The target was KipR, a helix-turn-helix transcriptional regulator from Bacillus subtilis. The site consisted of an exposed strand edge and the loops and strands beside it, and the binder was a 70-residue miniprotein.

Target sequence: MQNKNKTVVKSMALLNLFLHKPSLTLSELVSLTGMPKTSVHRMVSSLEEMGFLSRDASGAYSLGLVFLEFGQLVADRLDIRKIAKPVMEELCREVDEAVQLIMRDGNEAIYVEKIEGTQTVRLYTAIGRRSPLYAGACARSILSFLPREEIEAYIKQTELISIGSGTITDPEKLLQEIDASVQNGYTVSYSELENYTAAIGAPIFNHERQVAAGISIAGFEARFTEDRLPYLTEKVKDAALQISRKIGYT

Starting binder: EKLLLDFIIDRTVPDPIAEVREIREMYREQLRDRGEDDSGVTAIAEKQPDGDYHVRIYLTDKPDEIIIRR

Every structure and every effect on binding described here was predicted by computation, not measured.

The binder's first strand and following loop paired with the target's edge: Asp6, Ile8 and Asp10 made backbone hydrogen bonds to KipR's Tyr124, Arg122 and Thr120, respectively. Binder Asp10 and Asp52 formed salt bridges with Arg122, while Phe7 lay against target Val121, Val13 against Thr120, His54 against Tyr124, and Leu5 against Glu194 and Phe220. From the binder's helix, Met26, Tyr27 and Gln30 met the target's Asn195–Tyr196 loop. Binder Lys2 hydrogen-bonded to the backbone of target Ile163.

## Round 1: positions 2 and 30

K2R with Q30G ranked slightly better and became the working design. Arg2 only grazed target Ile163, and Gly30 gave up the glutamine's hydrogen bond to Asn195 and its packing on that loop. Lost contacts do not explain a gain, though removing the side chain may have eased the helix's fit.

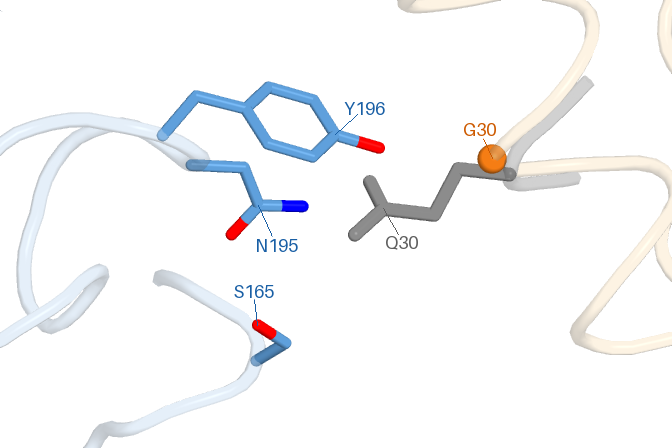
Q30G beside target Ser165, Asn195 and Tyr196, with the old side chain gray, the new residue orange and the target's residues blue. Throughout, dashed lines are the polar contacts of just the one model drawn; the text counts only contacts that most of the models share.

## Round 2: positions 12 and 50

T12S and D50N left the ranking about the same and were not kept. Serine brushed target Thr120 as threonine had, and neither residue at position 50 held a contact. Both were mild changes in peripheral loop positions.

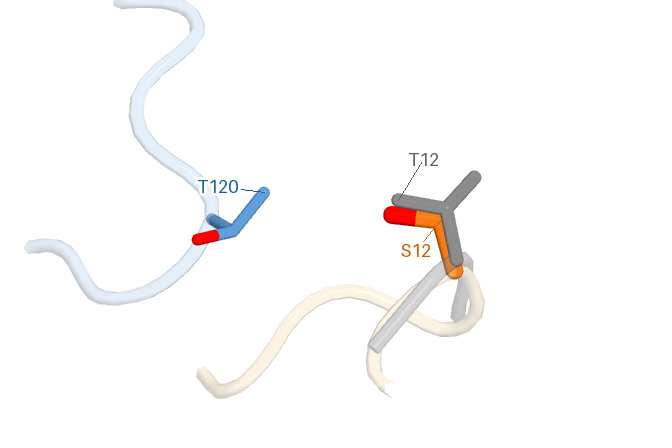
T12S next to target Thr120.

## Round 3: positions 5, 6 and 12

With L5K, D6M and T12W, the design ranked far worse and was dropped. No reliable binding mode emerged, so the new contacts could not be read. Leu5 had covered target Glu194 and Phe220, and Asp6 had paired with Tyr124. Putting a charge against Phe220 was plausibly costly, but either companion mutation could have contributed.

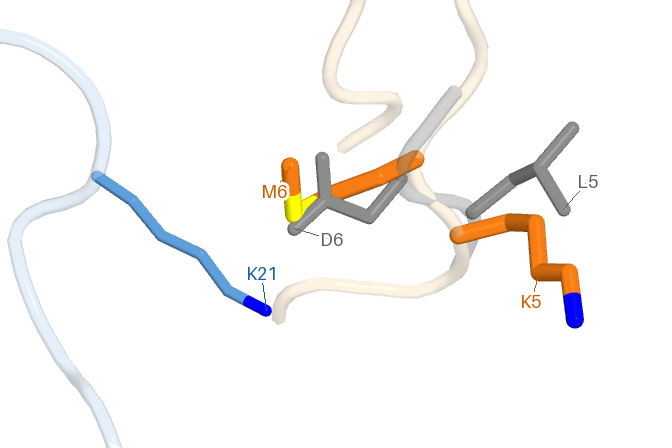
L5K and D6M with target Lys21, the old binder superimposed on the new pose.

## Round 4: positions 2, 34 and 52

The combination of R2W, R34S and D52F ranked worse and was set aside. Trp2 and Ser34 lost contacts that had been faint anyway. Phe52 could not replace the aspartate's salt bridge to target Arg122, and binder Asp10 lost its bridge too. Leaving that arginine without an acidic partner may have been the main cost.

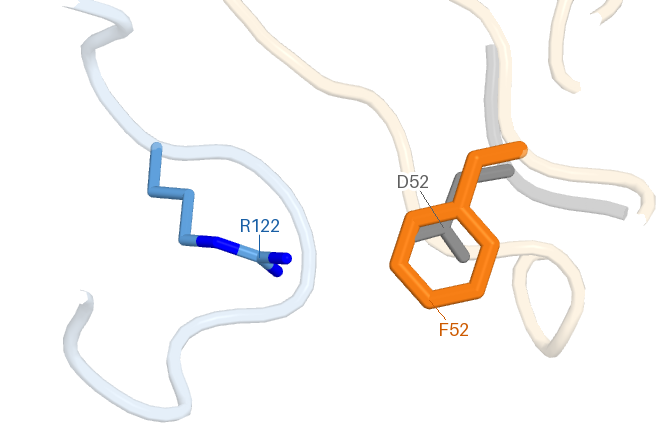
D52F beside target Arg122.

## Round 5: positions 13 and 30

V13Y and G30L ranked worse, so the working design stood. Tyr13 packed against target Val121 instead of Thr120, and Leu30 reached Asn195. Binder Ile9 also met Val121, and Met26 gained a backbone hydrogen bond to Tyr196. The added contacts did not pay, perhaps because the larger side chains disturbed the existing fit.

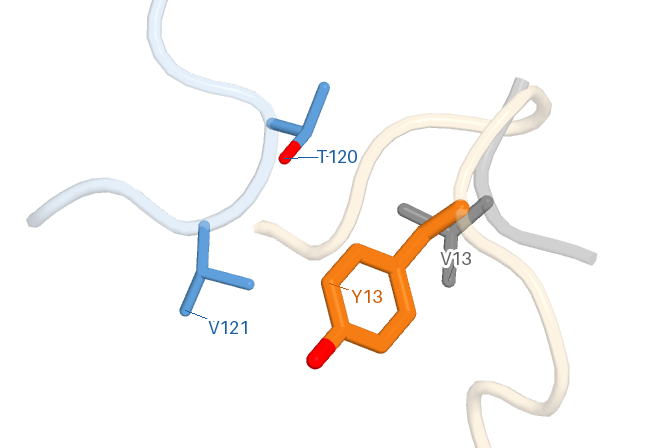
V13Y with target Thr120 and Val121.

## Round 6: positions 27 and 52

Y27Q plus D52N ranked about level and was not adopted. Gln27 preserved the hydrogen bond to the backbone of target Asn195 without the ring's packing, while neutral Asn52 lost the bridge to Arg122. Binder Arg34 engaged the target's Ile163–Ser165 loop, and Leu5 left Phe220. Gains may have offset losses, with Asp10 still available to Arg122.

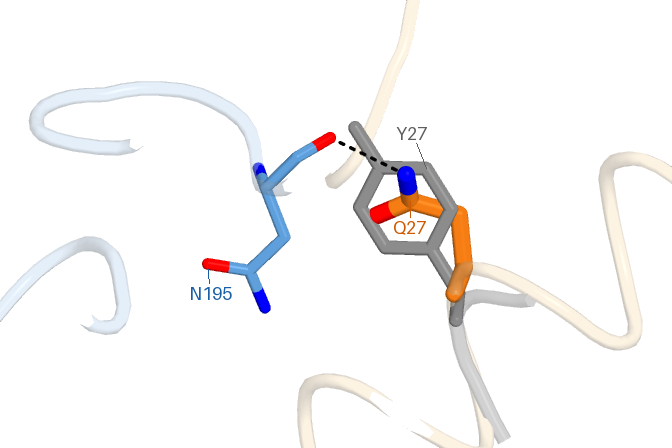
Y27Q near target Asn195, with the old binder overlaid on the new pose.

## Round 7: positions 7 and 54

F7K and H54V together ranked far worse and were discarded. The binder could no longer be placed with confidence. Phe7 and His54 had rested on target Val121 and Tyr124, so exchanging both rings for a charged chain and a short branched one probably undermined the strand pairing. Their separate effects were unresolved.

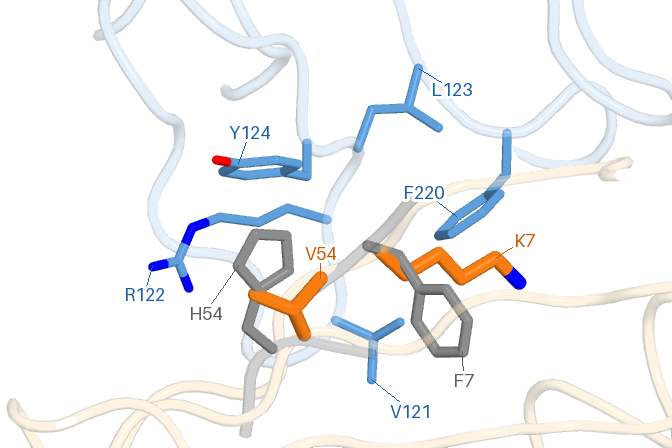
F7K and H54V with target Val121 through Tyr124 and Phe220.

## Round 8: positions 34, 44 and 46

The ranking hardly moved with R34M, I44V and E46D, and none was retained. Arg34 had only skimmed target Asn195 and Tyr196, and Met34 found no stable partner. Positions 44 and 46, on the binder's second strand, made no lasting target contact before or after.

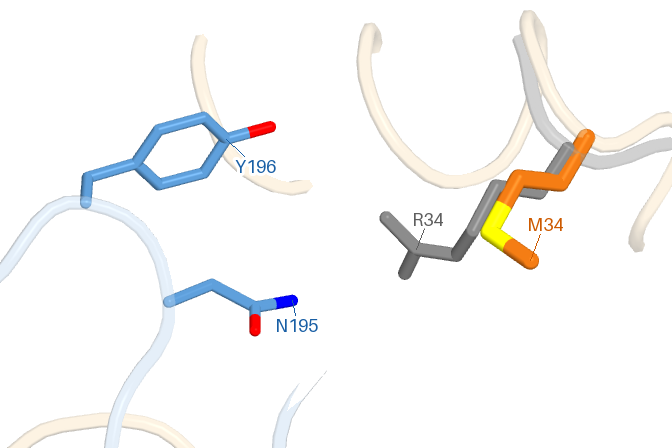
R34M with target Asn195 and Tyr196.

## Round 9: positions 10 and 54

D10Y with H54I ranked far worse and went no further. The model gave no dependable placement. Asp10 had joined the backbone of target Thr120 and bridged to Arg122, while His54 had lain on Tyr124. Losing the acid and the ring at once may have loosened both ends of the paired segment.

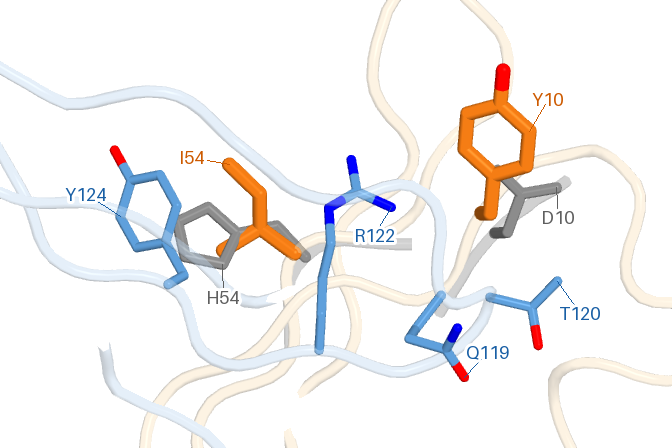
D10Y and H54I among target Gln119, Thr120, Arg122 and Tyr124.

## Round 10: positions 27 and 53

Y27Q and Y53W produced a near tie, leaving the working design in place. Gln27 again kept the bond to the backbone of target Asn195, suggesting that the tyrosine ring was dispensable. Position 53 stayed out of the interface. New hydrogen bonds from binder Asp33 to Tyr196, and from Arg34 to Ser162 and Gly164, brought no net benefit.

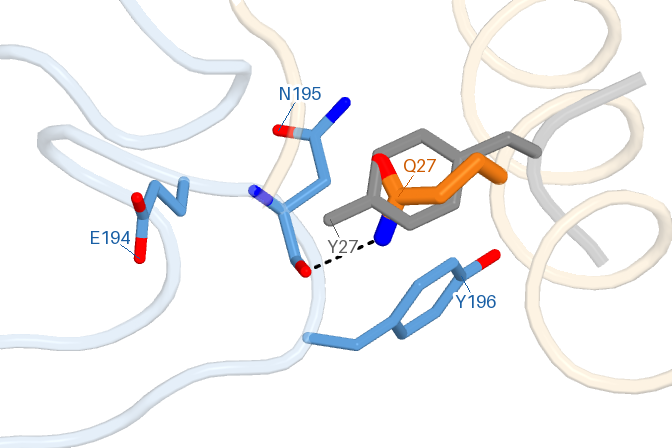
Y27Q beside target Glu194, Asn195 and Tyr196.

## Round 11: positions 6, 10 and 26

A variant carrying D6F, D10H and M26V ranked far worse and was rejected. Phe6 and His10 retained the backbone pairing, Val26 still met target Tyr196, and Phe7 gained Phe220. However, both salt bridges to target Arg122 disappeared, and binder His54 came off Tyr124. Backbone pairing apparently needed the surrounding side chains' support.

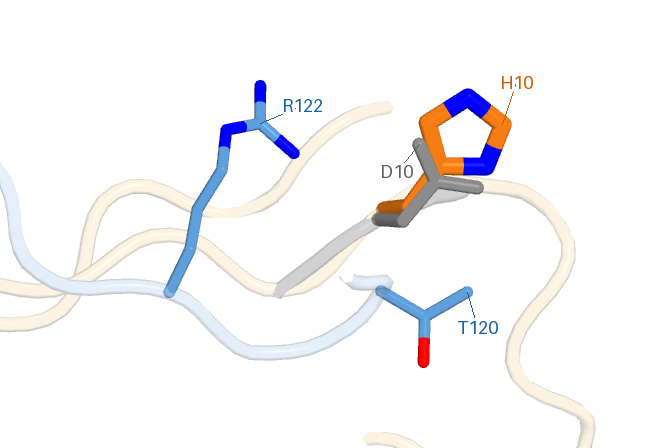
D10H with target Thr120 and Arg122.

## Round 12: positions 23, 27 and 34

I23H, Y27Q and R34M ranked better, and all were carried forward. Where Ile23 had scarcely reached target Val121, His23 packed against both Val121 and Phe220, and binder Phe7 also met Phe220. Gln27 held the Asn195 backbone bond, and Met34 settled on target Gly164 and Ser165. Binder Asp10 lost its salt bridge, but Asp52 kept its own.

Y27Q and R34M had each appeared in neutral rounds, which made the flat histidine ring a tempting explanation. It was never tested alone, however, and Met34 packed here as it had not before.

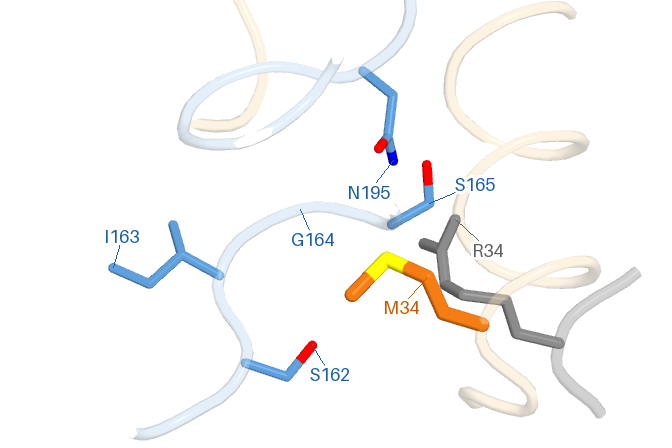
R34M with target Ser162 through Ser165 and Asn195, the old binder superimposed on the new pose.

## Round 13: positions 30 and 54

Against the new working design, G30Y and H54V ranked far worse and were dropped. Tyr30 contacted target Ser165, Asn195 and Tyr196 and hydrogen-bonded to Ser191, while Val54 still touched Tyr124. Although Asp10 regained its bridge, binder Leu5, Val13 and His23 lost their packing on Glu194, Thr120 and Val121, and Asp6 approached the like-charged Glu194. The tyrosine may have levered the binder out of position.

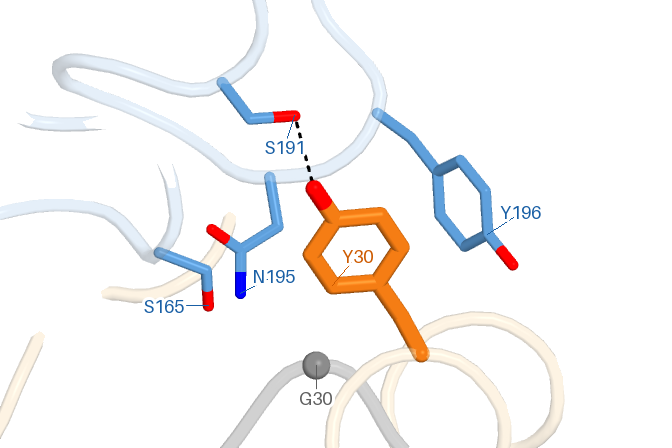
G30Y among target Ser165, Ser191, Asn195 and Tyr196.

## Round 14: positions 29 and 64

The design ranked better with E29D and D64G, and both joined the working design. The shorter acid at 29 grazed target Tyr196 just as before, and loop position 64 had no stable target contact in either form. The contacts did not account for this gain.

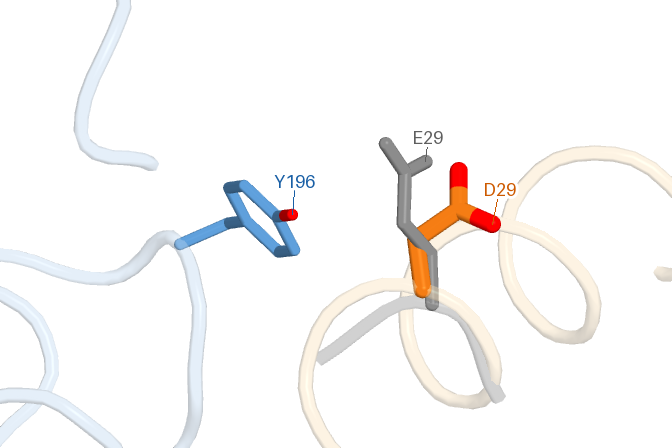
E29D near target Tyr196.

## Round 15: positions 6 and 30

D6Y paired with G30Y ranked far worse, and neither was kept. Tyr6 maintained the pairing with target Tyr124 and added a backbone hydrogen bond to Glu194. Tyr30 again reached Ser191, and, as in round 13, binder Leu4 paired with Asn195 while Leu5 left Glu194. Binder Met34 also lost Gly164, and Asp52 its bridge to Arg122. The recurring shift suggested that bulk at position 30 displaced the binder, although G30Y was never isolated.

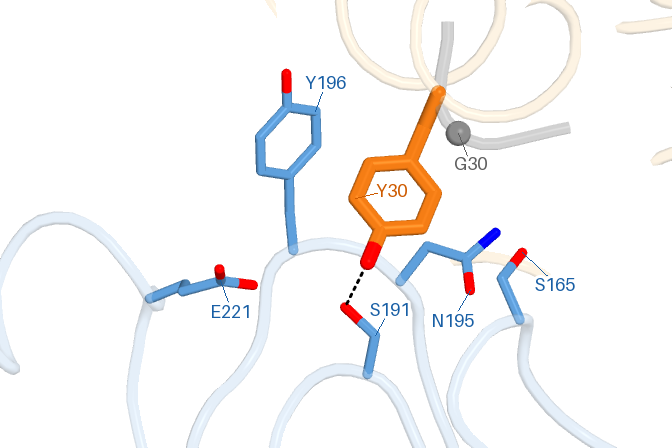
G30Y with target Ser165, Ser191, Asn195, Tyr196 and Glu221.

## Round 16: positions 19 and 31

E19V and L31V made little difference to the ranking and were left out. Val19 packed on target Val121 as glutamate had, and position 31 remained marginal to Asn195. Binder Met34 gained Ser162 and Ile163, possibly balancing the loss of His23's contact with Val121 and of a hydrogen bond that Arg2 had by then formed to Ile163.

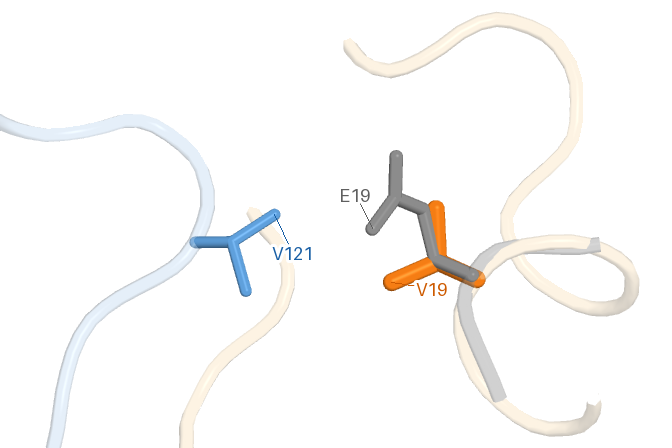
E19V beside target Val121.

## Round 17: positions 5, 7 and 13

With L5N, F7V and V13N, the binder ranked worse, and the working design was unchanged. Asn5 traded packing on target Glu194 and Phe220 for a hydrogen bond to Glu194. Val7 kept Phe220 but lost Val121, and Asn13 only brushed Thr120 and Val121. New hydrogen bonds, including others from binder Asp6 and Asp33, seemingly could not replace the nonpolar packing.

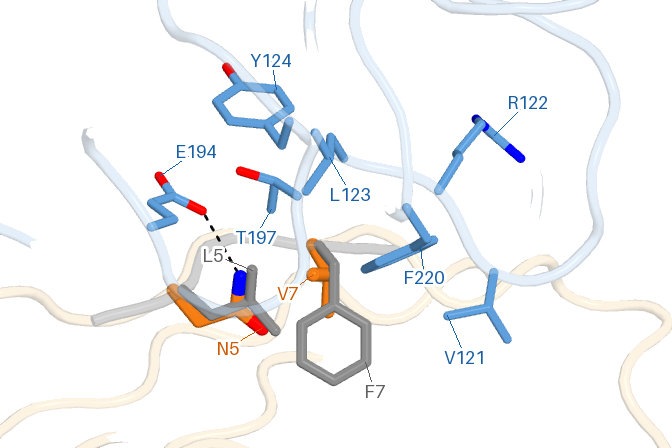
F7V and L5N with target Val121 through Tyr124, Glu194, Thr197 and Phe220.

## The final design

The best design came from round 14 and carried K2R, I23H, Y27Q, E29D, Q30G, R34M and D64G. It ranked far better than the start, and its interface was predicted with confidence.

Final binder: ERLLLDFIIDRTVPDPIAEVREHREMQRDGLRDMGEDDSGVTAIAEKQPDGDYHVRIYLTDKPGEIIIRR

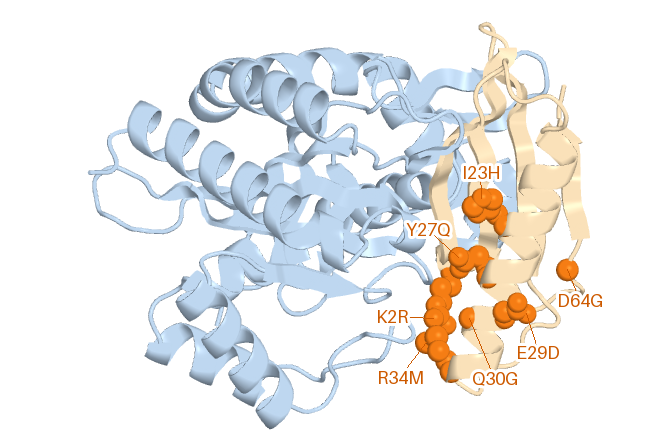
The final complex, with the target pale blue, the binder pale orange and the side chains that differ from the start as orange spheres.

The predictions favored a binder that paired its backbone with KipR's Thr120–Tyr124 edge through Asp6, Ile8 and Asp10, with His54 against Tyr124. Every round that changed Asp6, Asp10 or His54 ranked far worse, though always with other mutations present. Target Arg122 appeared to need an acidic partner: losing the bridge from either Asp10 or Asp52 was tolerated, but designs with neither fared poorly.

Around that edge, the models preferred nonpolar Leu5, Phe7 and Val13 against target Phe220, Val121 and Thr120. The favored helix offered a histidine ring at 23 to Val121 and Phe220, Met26 to Tyr196, a hydrogen-bond donor at 27 to the Asn195 backbone, and Met34 to Gly164 and Ser165, with glycine at 30. The predictions argued against bulk at position 30, against polar or charged replacements for the nonpolar anchors, and against new contacts bought at the expense of those along the strand edge.